# Side-chain changes in a minibinder for a DUF4325 protein

The target is a DUF4325 domain-containing protein from Eubacteriales, possibly represented here by just one domain. Its site is mostly helical, with aromatic and aliphatic side chains set among polar ones.

Target sequence: MGIVRVNVSEVINSPSALTREQGEKVYNCIVNNIKLENSVILDFNQIESIITPFLNVAIGKLYGDYPSDTIKKYLEIINIPNGKAASFNIVIRNAKSYYGNTIGYENAINNTFENEKG

The binder is a helical protein of 93 residues.

Starting sequence: SKARAAKVLRKLRKLYKAFGEKASDFFLYVLLDFAERRYKRLKDSGDESLADKLAEAKADYETIKRIYAVAYFGDDNDPLGREIKKQLKEVFK

Predicted structure:
């Protein structure tokens, strides 16, 4: 069991964290370390831009795989750029809501998309 | 198609009101994920009796992908993209 520091800008090879594909790279890195029972320090140093498509995958998706207490135990996030803390909070809140009731969301989407005929 | 995009955006507004008016960005992510999974399930099934459902799922998925690209990357270089951008402001205001 250890502590691994993951630098986001190095993982995505960019100062801009924008895309779902970049988010998947970060998500996989975190999950691979949790499977090895390593704690992750996720470091946003040198990241200049972050938007929710990236955050939903990199961070939010974890709440579909693990209880919130487990994520809090294994993941620490440092060096969040100024003004971006609110985006992280919104992503985490929404992920808890969605992954806590995926059946309800899917039923509502199905009812809306498939019942237009009628 | 412009008509399909308008229908998808109207559905998005209904879902937004049903589940959380402040979760707009996340709801696009959820909708795209749903549309992709539905399209892939129908495509991978190979069931010819579901051909109409597969075509509908593909059209919905492509439309939602375009809405997502406009919302996050400003892909509004044509009349459809510009209309999507205008309507997205109404959905998420």
């Amino acid at each position: 069991m250890g502590i691994v520091r993951v630098n986001v800008s190095e993982v995505i090879n960019s100062p801009s964290a924008l895309t779902r594909e970049q988010g998947e790279k970060v998500y996989n890195c975190i999950v691979n370390n949790i499977k090895l029972e390593n704690s992750v320090i996720l470091d946003f140093n040198q990241i200049e831009s972050i938007i929710t498509p990236f955050l939903n995958v990199a961070i939010g998706k974890l709440y579909g795989d693990y209880p919130s207490d487990t994520i809090k135990k294994y993941l620490e996030i440092i060096n969040i750029p100024n003004g971006k803390a609110a985006s992280f909070n919104i992503v985490i809140r929404n992920a808890k809501s969605y992954y806590g009731n995926t059946i309800g969301y899917e039923n509502a989407i199905n009812n809306t998309f498939e019942n237009e005929k009628g | 198609s412009k008509a399909r995009a308008a229908k998808v955006l109207r559905k998005l507004r209904k879902l937004y009101k049903a589940f959380g008016e402040k979760a707009s960005d996340f709801f696009l992510y959820v909708l795209l994920d749903f549309a992709e999974r539905r399209y892939k399930r129908l495509k991978d099934s190979g069931d010819e009796s579901l051909a109409d459902k597969l075509a509908e799922a593909k059209a919905d998925y492509e439309t939602i992908k375009r809405i997502y690209a406009v919302a996050y990357f400003g892909d509004d270089n044509d009349p459809l993209g510009r209309e999507i951008k205008k309507q997205l402001k109404e959905v998420f205001k």

The structures and binding effects described here may be plausible, but all are computed and none measured. Each mutant is made from and compared with the running best, initially the starting design.

## Mutant 1

Binder Phe26, in helix 2, rests against target Asn94 and Tyr98. What does adding a hydroxyl with p.Phe26Tyr do?

Prediction: The calculation is about neutral, and the starting design stays. Tyr26 also reaches target Asn56 and Ala95 and hydrogen-bonds to Tyr99, while binder Asp25 loses its hydrogen bond to target Thr52. Gains and losses may cancel.

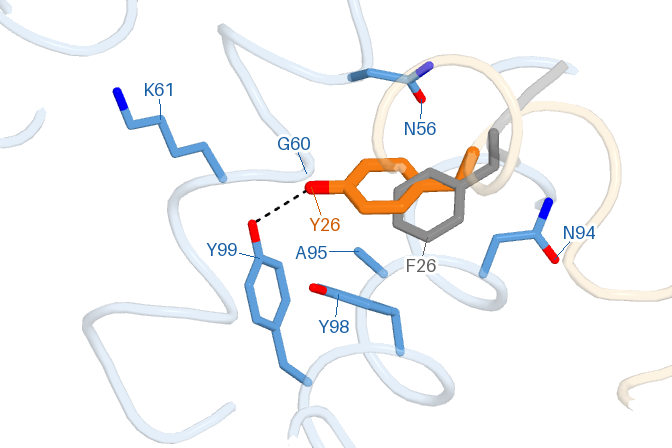
The change p.Phe26Tyr, old side chain gray and new orange, with target residues including Asn94, Tyr98 and Tyr99 in blue. Only one of the repeated predictions is pictured each time, with dashes for its possible hydrogen bonds; some don't hold up in repeat predictions, and the text doesn't count them.

## Mutant 2

Binder Phe26 meets target Asn94 and Tyr98, while binder Tyr68, in helix 3, meets target Arg20 and Pro53. How does p.Phe26Leu/p.Tyr68Leu fare?

Prediction: The pair is disfavored by the calculation. No reliable bound arrangement emerges, so the new contacts are unknown. Lost aromatic surface may matter, but neither change can be singled out.

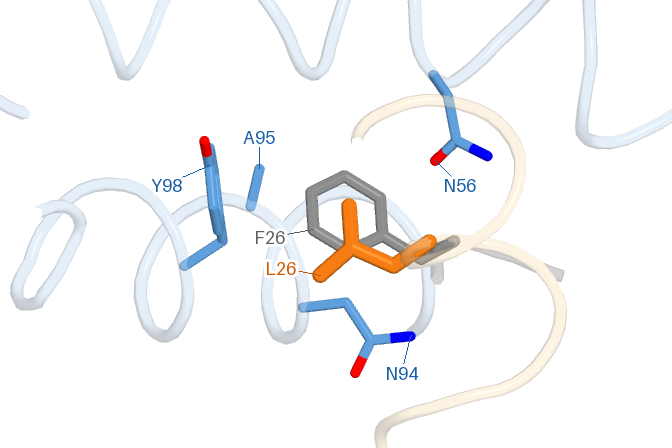
The change p.Phe26Leu with target Asn56, Asn94, Ala95 and Tyr98.

## Mutant 3

Binder Phe34, in helix 2, touches target Ile109 and Asn110; binder Phe73, in helix 3, touches target Leu18 and Thr19. What follows from p.Phe34Trp/p.Phe73Tyr?

Prediction: Strongly favored by the calculation, this becomes the running best. Trp34 keeps the old contacts, adds target Phe113 and hydrogen-bonds to Asn110. Tyr73 lies against target Leu18 and Pro53 and hydrogen-bonds to the Leu18 backbone. Both rings now combine packing with a hydrogen-bond donor, which probably helps, though their separate contributions are unknown.

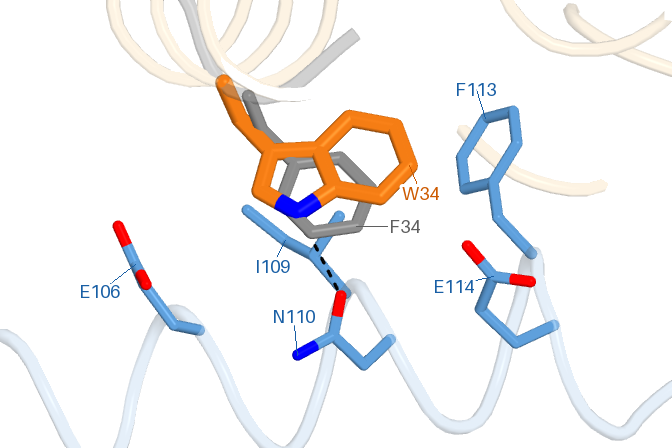
The change p.Phe34Trp with target Ile109, Asn110 and Phe113.

## Mutant 4

In helix 1, binder Lys11 lies along target Thr112 and Phe113. What happens when p.Lys11Thr shortens it?

Prediction: The calculation disfavors it. Thr11 keeps those partners, and binder Arg10 gains a salt bridge to target Glu116. However, binder Leu15 loses target Thr112 and Phe113, so poorer packing nearby may outweigh the gain.

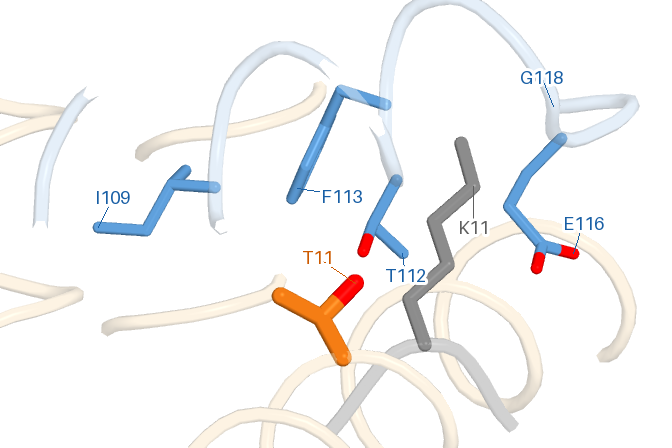
The change p.Lys11Thr with target Thr112, Phe113 and Glu116.

## Mutant 5

Binder Leu15, in helix 1, covers target Ala108, Ile109, Thr112 and Phe113; binder Lys65, in helix 3, has no lasting target contact. What does p.Leu15His/p.Lys65Trp do?

Prediction: This mutant is strongly disfavored. His15 retains only target Thr112, now with a hydrogen bond, and Trp65 finds no steady partner. A polar ring may suit this largely nonpolar patch poorly, though the tryptophan could also contribute.

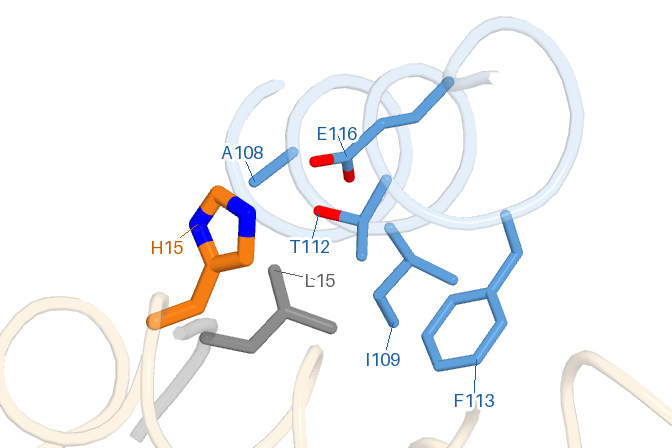
The change p.Leu15His with target Ile109, Thr112 and Phe113.

## Mutant 6

With binder Leu15 spanning that same target patch, how does p.Leu15Tyr fare alone?

Prediction: The calculation strongly disfavors it. Tyr15 touches target Ala108 and Ile109 but not Thr112 or Phe113, and the binder's helix 2 loses some packing too. The long, flat ring probably fits less well than branched leucine.

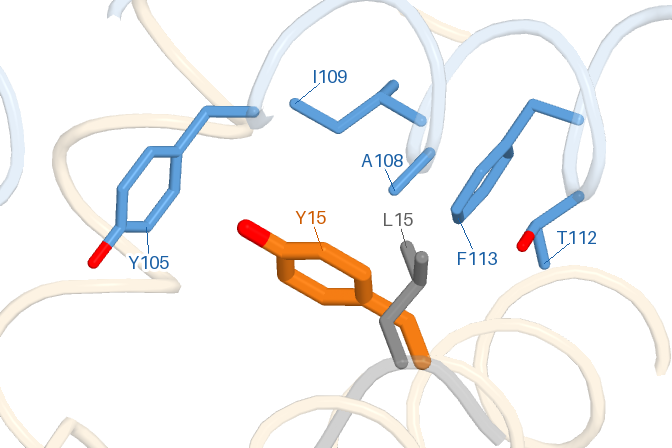
The change p.Leu15Tyr with target Ala108, Ile109, Thr112 and Phe113.

## Mutant 7

Binder Ile64, in helix 3, touches target Phe113, part of the patch under binder Leu15. What comes of p.Leu15Met/p.Ile64Val?

Prediction: Together they are disfavored. Met15 keeps only target Ile109 and Thr112, and the shorter Val64 makes no steady target contact. Both positions let go of target Phe113, suggesting that shape and reach matter as well as hydrophobicity.

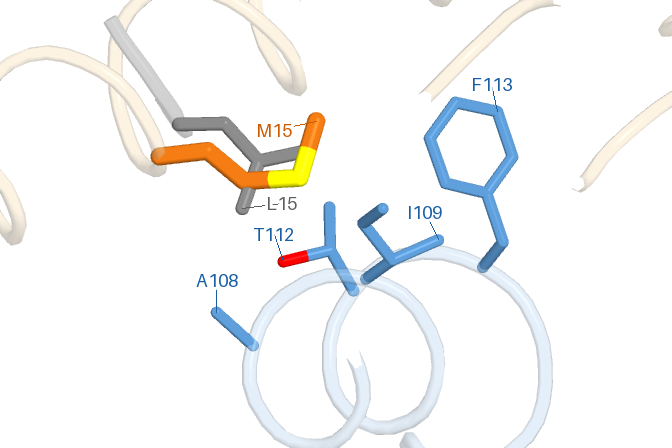
The change p.Leu15Met with target Ile109, Thr112 and Phe113.

## Mutant 8

Binder Leu31, in helix 2, leans on target Phe113. What is the effect of p.Leu31Met?

Prediction: The change is favored by the calculation and joins the running best. Met31 touches target Ile109 as well as Phe113, and binder Phe19 also gains target Ile109. The longer, flexible side chain plausibly fills this hydrophobic space better, despite some packing lost elsewhere.

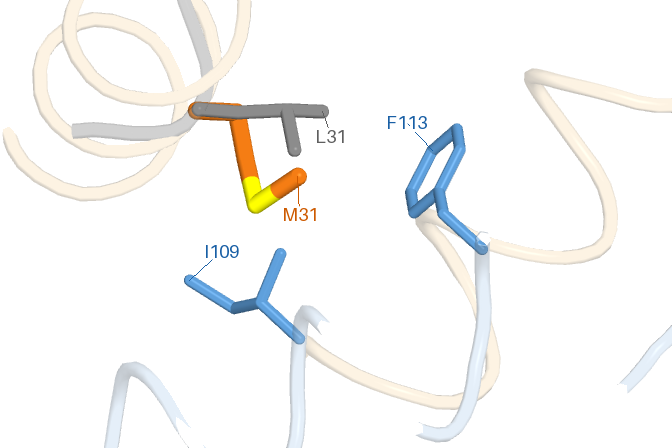
The change p.Leu31Met with target Ile109 and Phe113.

## Mutant 9

Binder Leu15 still covers target Ala108, Ile109, Thr112 and Phe113. How does p.Leu15Pro compare?

Prediction: Proline is disfavored. It keeps target Thr112 and Phe113 but misses Ala108 and Ile109. As with the earlier replacements, incomplete coverage is a likely cost, and proline may also strain helix 1.

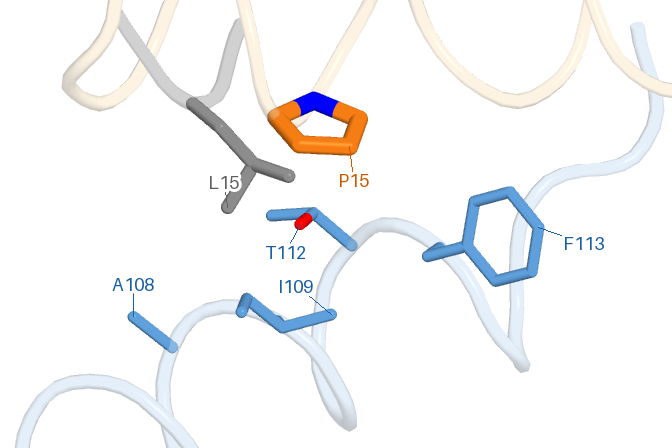
The change p.Leu15Pro with target Ala108, Ile109, Thr112 and Phe113.

## Mutant 10

Binder Phe26 now sits against target Asn56, Asn94, Ala95 and Tyr98. What does p.Phe26Thr bring?

Prediction: The calculation disfavors this change. Thr26 touches and hydrogen-bonds to target Asn94 but loses the other partners. The position seems to need a broad ring, consistent with tyrosine being tolerated and the leucine-containing mutant being disfavored.

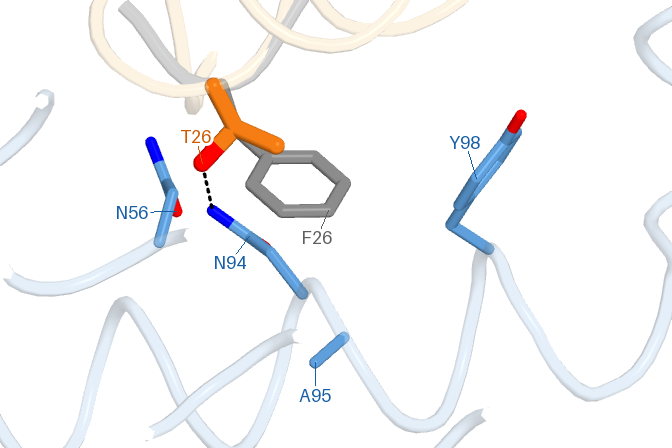
The change p.Phe26Thr with target Asn56, Asn94, Ala95 and Tyr98.

## Mutant 11

Binder Tyr68 lies against target Arg20 and Pro53. What happens with the larger ring of p.Tyr68Trp?

Prediction: It is disfavored by the calculation. Trp68 keeps target Pro53 but loses Arg20. Tyrosine's shape may be better suited to meeting the arginine side chain and the proline ring at once.

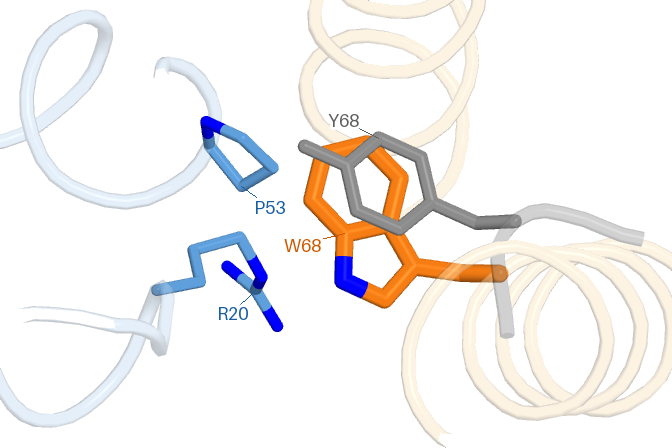
The change p.Tyr68Trp with target Arg20 and Pro53.

## Mutant 12

Binder Leu15 covers the target patch from Ala108 to Phe113, and binder Tyr68 meets target Arg20 and Pro53. How does p.Leu15Tyr/p.Tyr68Arg fare?

Prediction: The combination is strongly disfavored. Tyr15 misses target Phe113, while Arg68 only grazes target Pro53. Tyr15 was already costly alone in an earlier background, and a positive charge near target Arg20 may add repulsion.

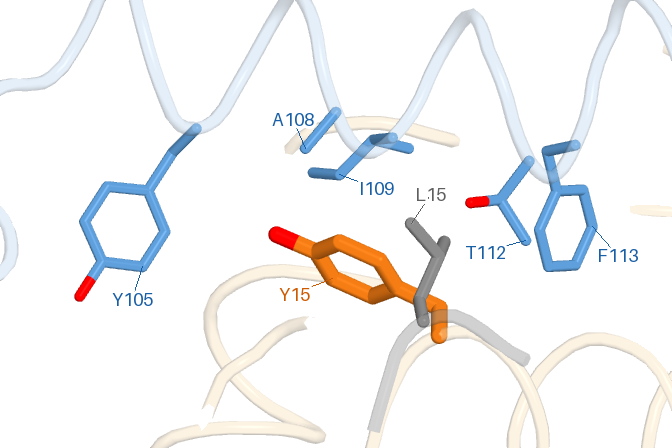
The change p.Leu15Tyr with target Ala108, Ile109, Thr112 and Phe113.

## Mutant 13

Binder Leu12, in helix 1, just brushes target Phe113; binder Phe19, in the following loop, rests on target Tyr105, Ala108 and Ile109. What results from p.Leu12Arg/p.Phe19Met?

Prediction: The calculation strongly disfavors the pair. Arg12 has no steady target partner, and Met19 keeps only target Tyr105. New hydrogen bonds from helix 2 to target Tyr98 and Tyr99 apparently cannot replace the lost packing. Either change, or both, could be responsible.

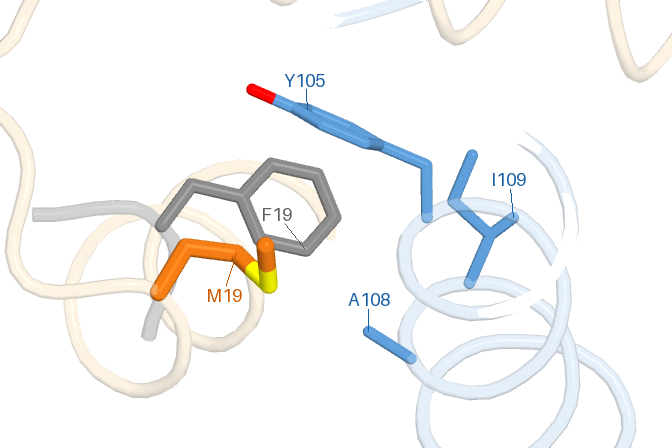
The change p.Phe19Met with target Tyr105, Ala108 and Ile109.

## Mutant 14

In the same binder loop, Lys22 has no lasting target contact, and Ala23 lightly touches target Asn94. What does p.Lys22Leu/p.Ala23Ser do?

Prediction: The pair is strongly favored and enters the running best. Leu22 settles against target Asn94 and Tyr105, and the backbone of binder Ser23 hydrogen-bonds to target Asn94. Binder Glu21 also gains packing and a hydrogen bond with target Tyr105. The loop probably seats better as a whole, though neither change can take sole credit.

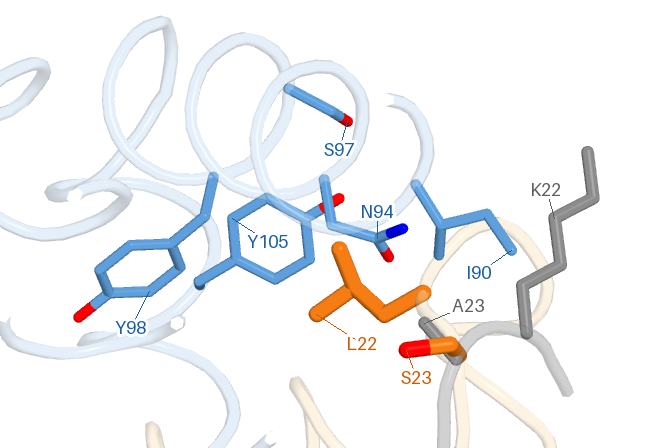
The changes p.Lys22Leu/p.Ala23Ser with target Asn94, Tyr98 and Tyr105, the old binder laid onto the new pose.

## Mutant 15

Binder Leu15 covers target Ala108, Ile109, Thr112 and Phe113; binder Trp34 touches target Ile109 and Phe113 and hydrogen-bonds to Asn110. What follows from p.Leu15Phe/p.Trp34Lys?

Prediction: This mutant is strongly disfavored by the calculation. Phe15 keeps only target Thr112 and Phe113, and Lys34 trades the tryptophan's contacts for a salt bridge to target Glu106. Both positions give up target Ile109, and the charge pair probably cannot repay the lost hydrophobic contact.

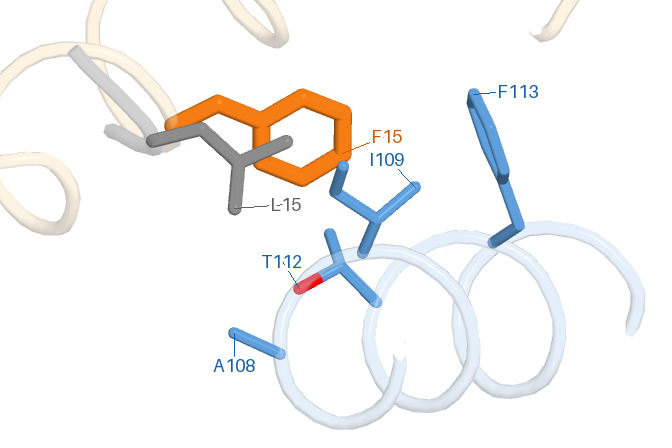
The change p.Leu15Phe with target Ala108, Ile109, Thr112 and Phe113.

## Mutant 16

Binder Trp34 engages target Ile109, Asn110 and Phe113. How does p.Trp34Tyr compare?

Prediction: Tyrosine is disfavored. It keeps the same partners, including the hydrogen bond to target Asn110, although binder Val8 loses target Phe113. The contacts do not clearly explain the result; tryptophan may simply bury more surface.

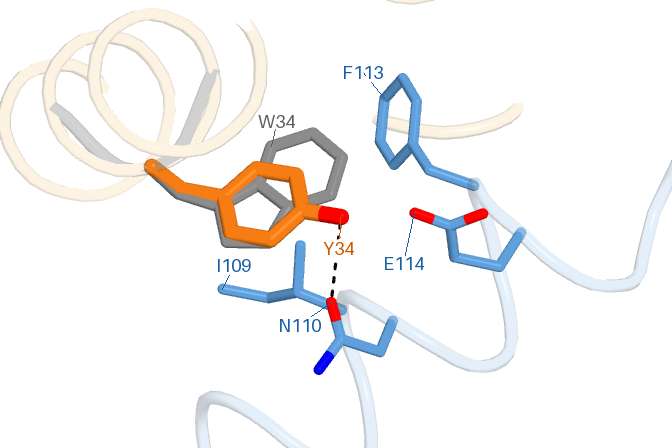
The change p.Trp34Tyr with target Ile109, Asn110 and Phe113.

## What this target wants from a binder

The overall best is mutant 14, which carries p.Lys22Leu/p.Ala23Ser/p.Leu31Met/p.Phe34Trp/p.Phe73Tyr. The calculation strongly favors it over the start and models its interface with confidence.

Final sequence: SKARAAKVLRKLRKLYKAFGELSSDFFLYVMLDWAERRYKRLKDSGDESLADKLAEAKADYETIKRIYAVAYYGDDNDPLGREIKKQLKEVFK

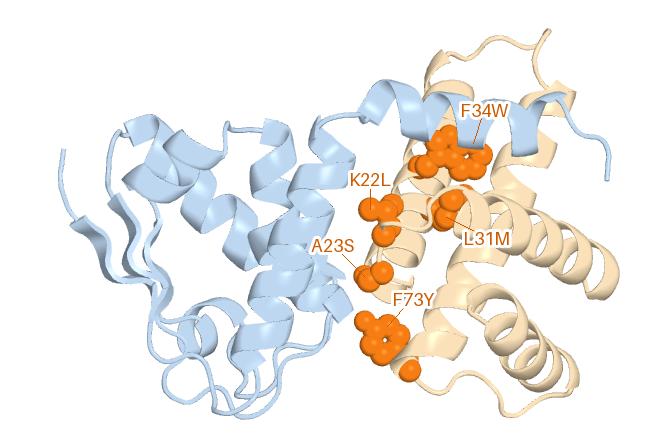
The whole final complex, target pale blue and binder pale orange, with side chains that differ from the start as orange spheres.

The predictions favor close hydrophobic coverage of the target helix bearing Tyr105, Ile109 and Phe113. The binder supplies it with branched Leu15, aromatic Phe19, flexible Met31 and large, hydrogen-bonding Trp34, flanked by Lys11 and Ile64.

Around target Asn94, they favor phenylalanine or tyrosine at binder position 26, with Leu22 and Ser23 together in the loop. Near target Leu18, Arg20 and Pro53, they favor binder Tyr68 and accommodate Tyr73, whose benefit is not separated from that of Trp34.

The predictions argue against replacing binder Leu15, especially with an aromatic ring, and against shrinking the rings at positions 19, 26 and 34, although some of that evidence comes from paired changes. Above all, they disfavor giving up well-fitted packing for an extra hydrogen bond or salt bridge.